User: The target is a DUF6036 domain-containing protein from Roseobacteraceae.

Target sequence: MRRAEVAHIVRAAKAITSEREFVLIGSQAAHLSIENLPPEMLQSGELDIYPLRHPDLADLLDGAIGEGSSFHATRGYYAQGVGPETAKLPEGWKDRAIRVSTPPMDGAVAIAPEIHDLCASKAVANRPKDREYIEAAITAKIVEPMILNKRIGQVEGVDADVLDVVRGWLSSFA

Starting minibinder: QPAGDFSEADLEKALANFAKTAERLAKGGTAREIRHFTYEYGFLMLQAGLNEKYRAEFLKLYLEVLNN

Computed backbone of the complex, before any changes:
Amino acid sequence: MRRAEVAHIVRAAKAITSEREFVLIGSQAAHLSIENLPPEMLQSGELDIYPLRHPDLADLLDGAIGEGSSFHATRGYYAQGVGPETAKLPEGWKDRAIRVSTPPMDGAVAIAPEIHDLCASKAVANRPKDREYIEAAITAKIVEPMILNKRIGQVEGVDADVLDVVRGWLSSFA
Amino acid sequence: QPAGDFSEADLEKALANFAKTAERLAKGGTAREIRHFTYEYGFLMLQAGLNEKYRAEFLKLYLEVLNN
């Protein structure tokens, strides 16, 4: 996705829900903090989103502008309604979060985890696409392996075996 | 008042897709699919705004699903 497409979904989410503040997670949330993303970080047409104050309204976004909707068919990108527990984010991520409100958002505010917190949540999910995303971020100097390793340690409820595998993998970038 | 982001060309694409979904759901859809179709209808009415042609066309398709 592109930054303009993220802004369009946020504007549409405000119009649909009458909410003002939206939390973005997943791969395309990086547009809030990083101006120039490498191609490997742009691959999804999905924006994972929920209203900050009323997360239950995420289902409304799924129906209105989600995958397979007329919005998706018309524009080629879509919202995925998610919830606060969808991503396992590091402790303290809210204090580091990026808040963005631009003219294309029409008074809405987008909120995303800082890039190392976002990547920590993807690292503990540890899917092949998450590793590709993180590798591209490290190569582009967007993510520092030492900072990412610290943030991974701040994610609660991670299986010790998963943590060992992920940190072993990260040491290969040193 | 929300302004529609969809051009008339976008509304034509949206109408074509909404009609395909309506045709499928008129033959049988789950409660979740019908709920999501209702949410999509609401969004498309916002996009149509004061355009009575598209409002009437989206309403017609929505009612075809509800009457099954």
């Amino acid at each position: 996705m592109r930054r303009a497409e993220v802004a369009h979904i946020v504007r549409a989410a405000k119009a649909i829900t009458s909410e003002r503040e939206f939390v973005l997670i997943g791969s395309q949330a990086a547009h809030l903090s990083i101006e120039n993303l490498p191609p490997e970080m742009l691959q999804s047409g999905e924006l994972d989103i929920y209203p900050l104050r009323h997360p239950d309204l995420a289902d409304l976004l799924d129906g209105a502008i989600g995958e397979g909707s007329s919005f998706h068919a018309t524009r080629g990108y879509y919202a995925q309604g998610v919830g606060p527990e969808t991503a396992k984010l590091p402790e303290g991520w809210k204090d580091r979060a990026i808040r963005v409100s631009t003219p294309p958002m029409d008074g809405a505010v987008a909120i995303a985890p800082e890039i190392h917190d976002l990547c920590a949540s993807k690292a503990v999910a540890n899917r092949p696409k998450d590793r590709e995303y993180i590798e591209a971020a490290i190569t582009a100097k967007i993510v520092e392996p030492m900072i990412l390793n610290k943030r991974i340690g701040q994610v609660e409820g991670v299986d010790a075996d998963v943590l060992d595998v992920v940190r072993g993998w990260l040491s290969s970038f040193a | 008042q929300p302004a529609g982001d969809f051009s008339e060309a976008d509304l034509e694409k949206a109408l074509a897709n909404f009609a395909k979904t309506a045709e499928r759901l008129a033959k049988g859809g789950t409660a979740r699919e019908i709920r999501h179709f209702t949410y999509e209808y609401g969004f498309l009415m916002l996009q149509a705004g004061l355009n009575e042609k598209y409002r009437a066309e989206f309403l017609k398709l929505y009612l075809e699903v509800l009457n099954n």

Expert: All structures and binding outcomes here are computed predictions, not measurements.

User: Does the binder with E40K/F43H bind more or less avidly than the starting baseline?

Expert: Far less avidly, by prediction, with no reliable pose. In the binder's second helix, E40 hydrogen-bonds to target S70, and F43 rests against target I16, I65 and F71. Lysine cannot accept those hydrogen bonds and histidine is more polar than phenylalanine, so either could be responsible.

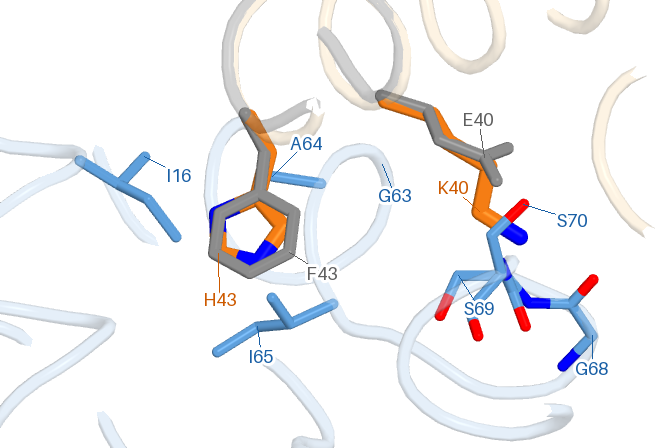
E40K/F43H overlaid on the baseline pose near target I16, I65 and S70, with old side chains gray, new ones orange and target residues blue. Dashes in these pictures mark polar contacts in a single prediction; the text follows the consensus of the predictions, so the two can differ.

User: Good or bad for binding: K13R/R32I/L46F?

Expert: Very bad, the prediction says, and no convincing complex forms. In the baseline, K13 touches target T74, L46 touches target A15, and R32 has no steady partner. Phenylalanine may fit poorly beside A15.

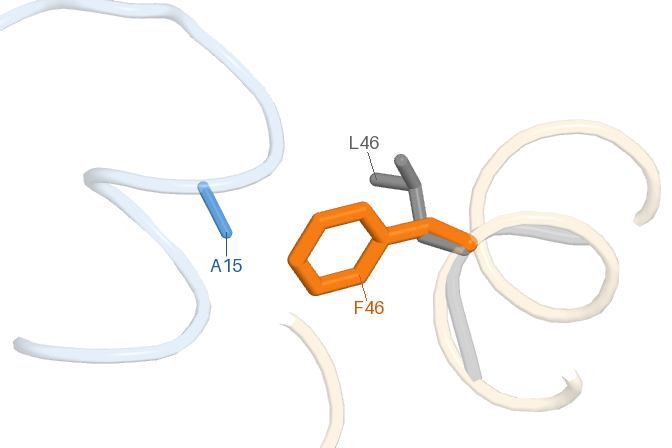
L46F overlaid on the baseline pose beside target A15.

User: What happens to affinity with F6W/L50D?

Expert: Predicted affinity rises, making this the new baseline. In the binder's opening loop, W6 keeps phenylalanine's contacts with target F71 and T74 but loses R75, while binder F43 gains target A12. Loop position 50 has no steady contact either way. These shifts do not clearly explain the gain.

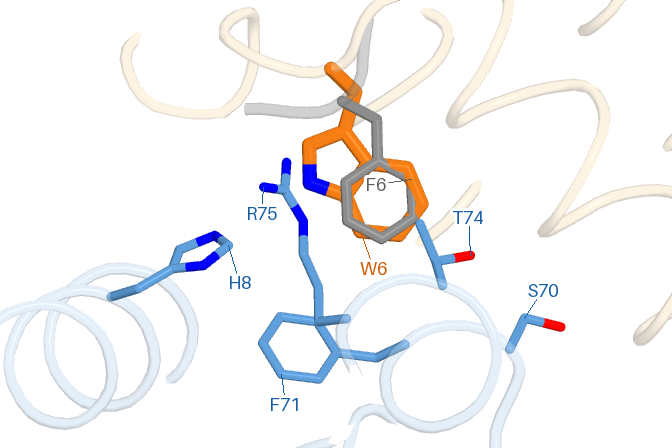
F6W beside target F71, T74 and R75.

User: Does W6F/R35K/H36Y bind more or less avidly?

Expert: Much less avidly in the model, which finds no dependable pose. Baseline R35 forms a salt bridge with target D59, and H36 hydrogen-bonds to the same residue. Since the starting design docks with F6, disturbing this pair is the likelier cause.

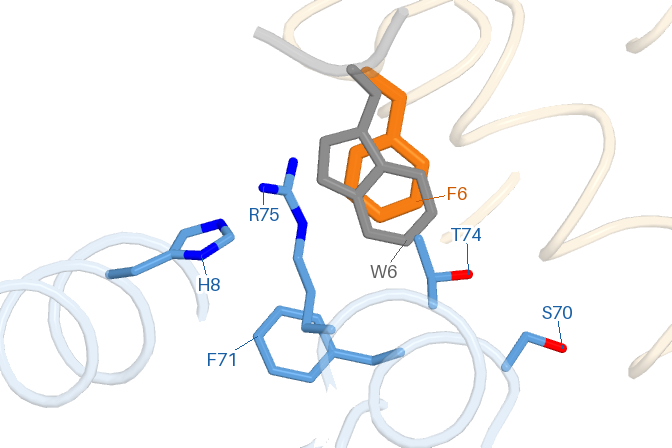
W6F overlaid on the baseline pose near target F71, T74 and R75.

User: Is F18L/L46F good or bad?

Expert: It is predicted to be very bad. L18, in the first helix, keeps the backbone hydrogen bond to target S70, but F46 only grazes target A15. Binder Y39 loses target D59, G63 and A64, despite new contacts for W6, R32 and H36. L46F again accompanies a large loss, though never alone.

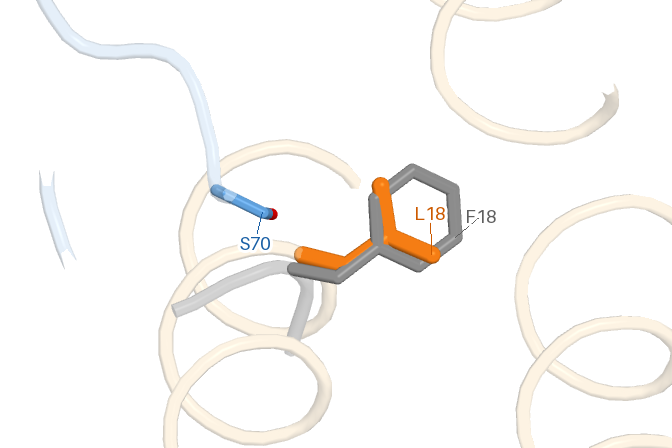
F18L beside target S70.

User: How does affinity respond to A14N/R35H?

Expert: Computed affinity falls sharply, leaving the pose uncertain. A14 lies close enough for backbone hydrogen bonds with target S70 and T74, so asparagine may crowd it. Histidine, shorter and mostly neutral, is probably a poor substitute in R35's salt bridge to target D59.

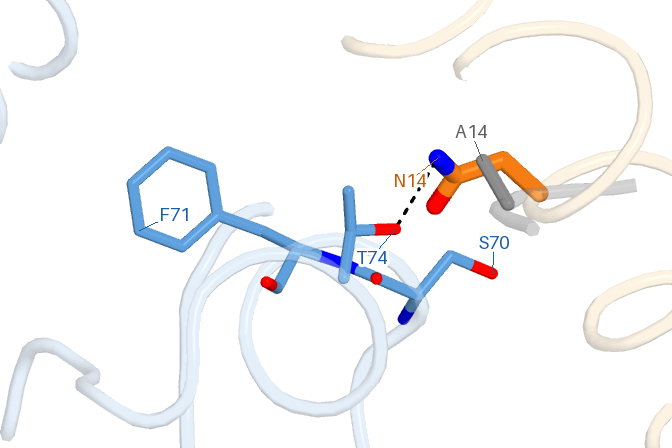
A14N near target S70, F71 and T74.

User: Is R35I/Y39F/L44F a more or less avid binder?

Expert: Far less avid, as modelled, with no trustworthy pose. Isoleucine cannot form the salt bridge to target D59. Y39, which covers target D59, L60, G63 and A64, loses its hydroxyl, and L44 grows bulkier beside target S70. Their effects cannot be separated.

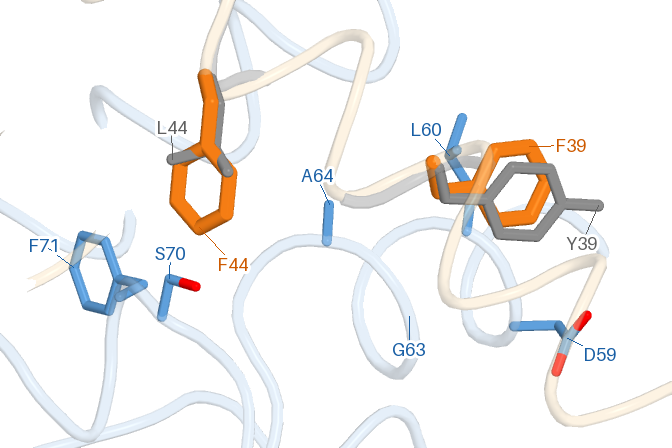
Y39F/L44F overlaid on the baseline pose near target D59, L60, G63, A64 and S70.

User: Good or bad: A3I/N17H/E40D?

Expert: Good, by prediction, and it becomes the baseline. Where alanine had no steady contact, I3 packs against target R11, A12 and A15. H17 keeps asparagine's contacts with target S70 and A73, adding S69 and a hydrogen bond to the G68 backbone. The shorter D40 preserves glutamate's bonds to S70. The added contacts plausibly outweigh the loss of the backbone bonds from binder A14 and F18 to S70.

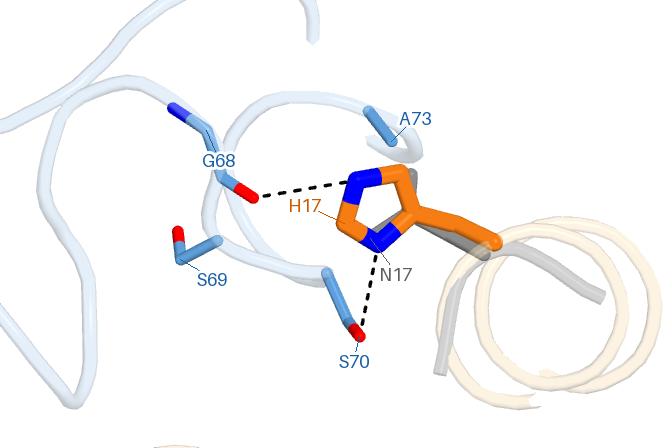
N17H beside target G68, S69, S70 and A73.

User: What does F18H/H36R do to affinity?

Expert: Predicted affinity falls. R36 trades histidine's hydrogen bond for salt bridges to target D59 and D62, and position 18 only brushes target S70 before and after. The contacts do not explain the loss, though a polar H18 might weaken the binder's own packing.

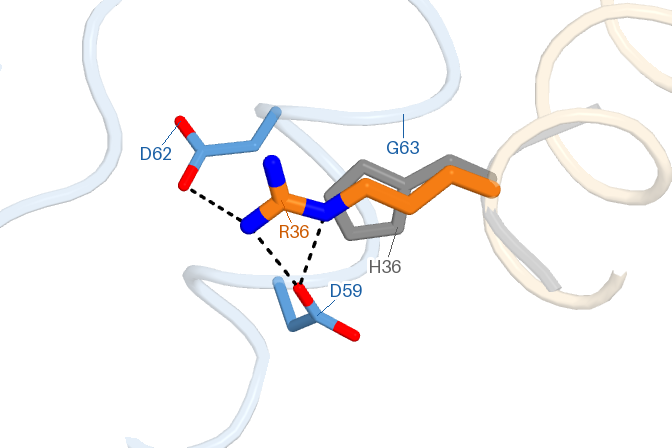
H36R beside target D59, D62 and G63.

User: Does A14F/F18L/L46R bind more or less avidly?

Expert: Much less avidly, according to a prediction that cannot settle on a pose. A ring replaces the small A14 next to target T74, and a charge replaces L46 against the nonpolar target A15. Either could disrupt docking, as could F18L, despite that position's marginal contact.

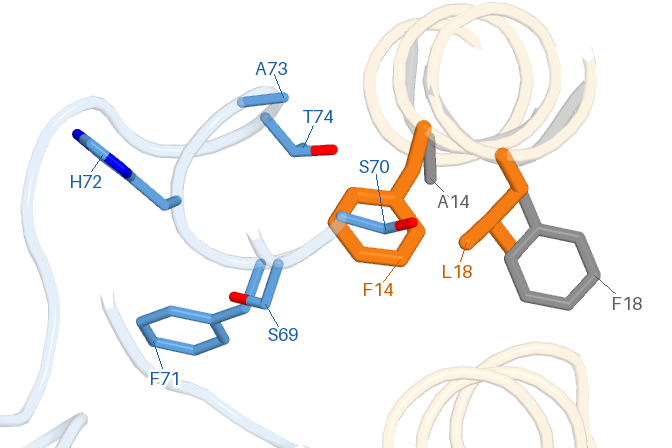
A14F/F18L overlaid on the baseline pose near target S70, F71 and T74.

User: Is W6F/G42L/L59K good or bad for binding?

Expert: Good in the model, so all three mutations carry forward. F6 touches target F71, T74 and R75, as W6 does in the baseline. L42 grazes target I16, and K59, in the third helix, has no steady contact. Binder P2 gains target P104 and I3 gains target A4 and E5, while H36 loses packing against target D59. Replacing glycine may steady the second helix, but no mutation is isolated.

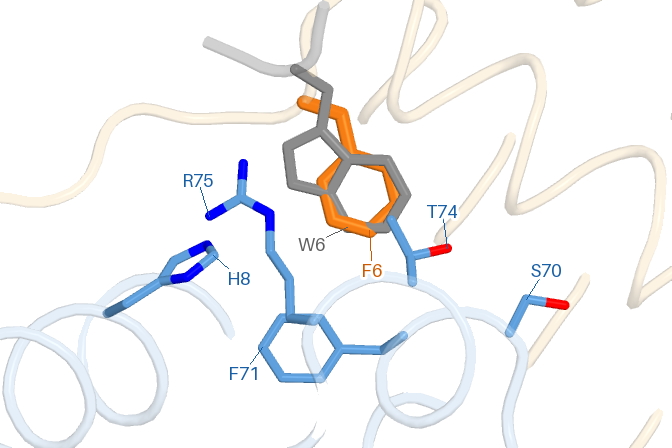
W6F beside target F71, T74 and R75.

User: What happens to affinity with D5Q/F6W/Y39R?

Expert: It is expected to fall. Neutral Q5 loses aspartate's salt bridge to target R11 and its backbone bond to R75. R39 keeps target L60, G63 and A64 but loses D59, and P2 and I3 give up their recent gains. W6 matches F6's contacts, making the other mutations likelier causes.

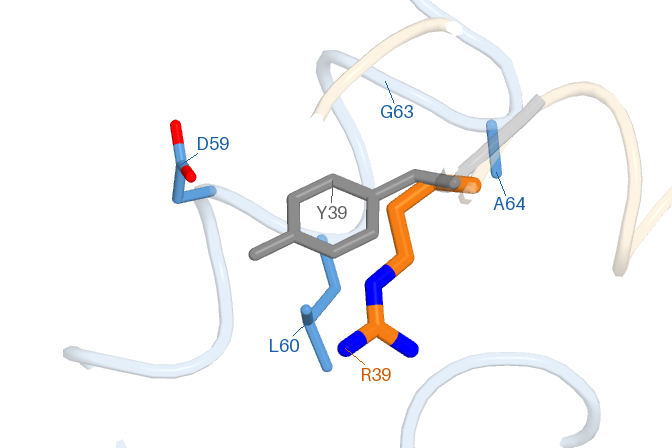
Y39R near target D59, L60, G63 and A64.

User: More or less avid: P2A/D40R/L44S?

Expert: Far less avid, by prediction. R40 bonds to the backbone of target G63 and G68 instead of S70, and the small S44 also loses S70. A2 swaps target P104 for a backbone bond to R11, while I3 shifts from target A4, E5 and H8 to A15. Releasing S70 at two positions may be costly.

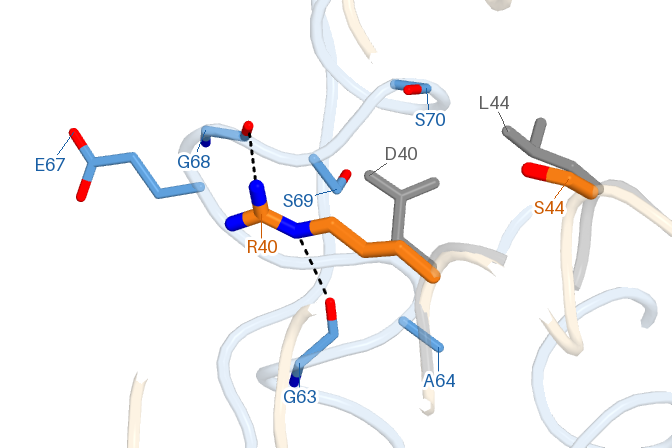
D40R/L44S near target G63, G68, S69 and S70.

User: Good or bad: G4P/D40S/L61A?

Expert: Neither, as predicted, so the baseline stays. P4 keeps glycine's backbone bond to target R75 but not R11, and position 61 has no steady contact. S40 loses its hydrogen bonds to target S70, while binder F18 regains one. An acid at 40 therefore seems dispensable in this combination.

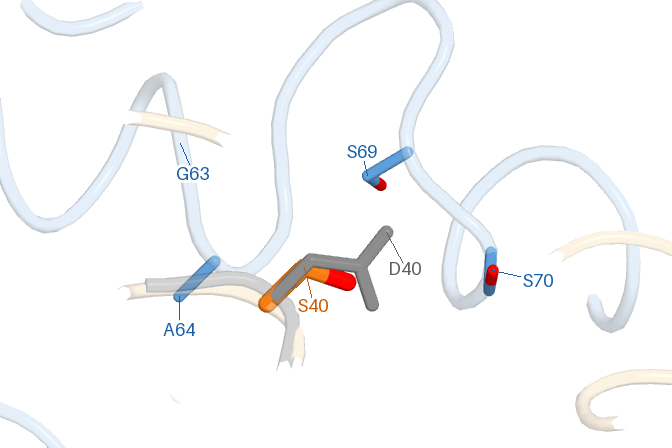
D40S near target G63, A64, S69 and S70.

User: How does affinity change with Q1E/F18I?

Expert: Predicted affinity holds about steady, and the baseline is kept. Before and after, position 1 only skims target A4 and position 18 only skims target S70, so little changes at the interface.

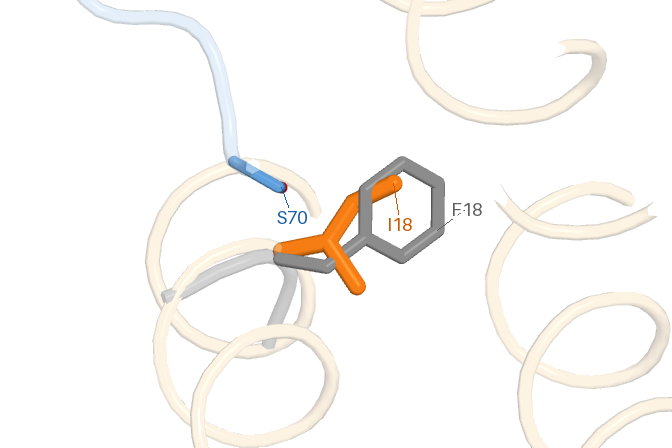
F18I beside target S70.

User: Does Y39F/D40Q/F43L bind more or less avidly?

Expert: Far less avidly in the model, with no credible pose. Baseline F43 spans target A12, I16, A64, I65 and F71, a hydrophobic patch that leucine may underfill. Y39 also loses its hydroxyl, and glutamine may disturb D40's bonds to target S70.

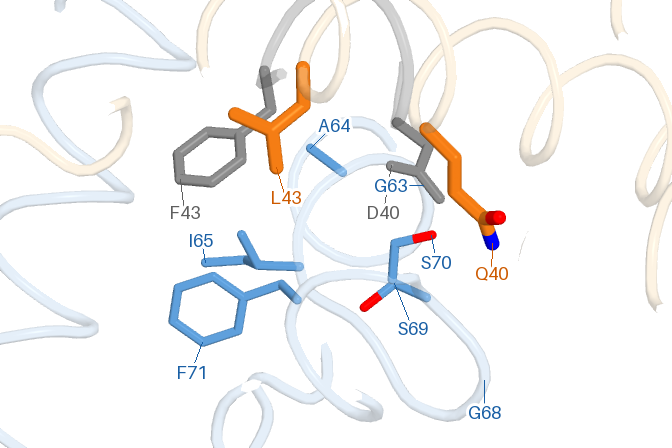
D40Q/F43L near target A64, I65, S70 and F71.

User: Which design is best overall?

Expert: The one completed by W6F/G42L/L59K, which is predicted to bind far better than the start, with a confident interface. Its net mutations are A3I/N17H/E40D/G42L/L50D/L59K.

Final sequence: QPIGDFSEADLEKALAHFAKTAERLAKGGTAREIRHFTYDYLFLMLQAGDNEKYRAEFKKLYLEVLNN

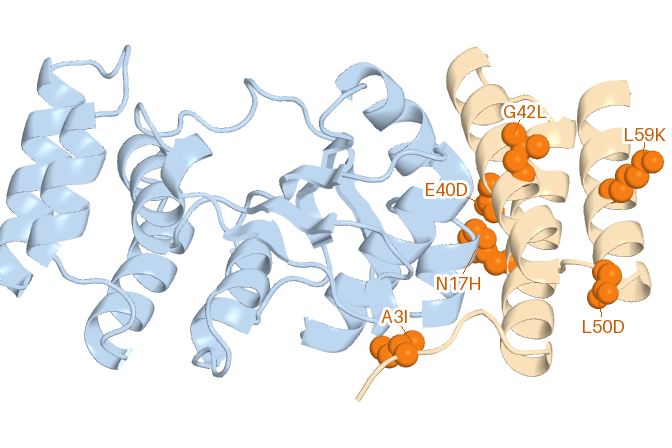
The final complex, with the target pale blue, the binder pale orange and side chains that differ from the start as orange spheres.

User: What does this target want from a binder?

Expert: The predictions favor hydrophobic packing flanked by polar anchors, though mutations always come in groups, so individual roles are inferred. Binder F43 covers the patch around target I16, I65 and F71, with L46 alongside and Y39 over target L60, G63 and A64. In the opening loop, I3 lies against target A4, E5 and H8, and phenylalanine or tryptophan at 6 meets target F71 and T74.

For charge pairing, they favor binder D5 with target R11, R35 with target D59, and D10, never varied, with target R75. H36 also bonds to target D59. Around target S70, they favor H17, L44 and an acid at 40, with serine tolerated there.

The changes to avoid, all seen only in designs predicted to bind worse, are enlarging A14, putting lysine, arginine or glutamine at 40, and replacing D5, R35, H36, Y39, F43, L44 or L46.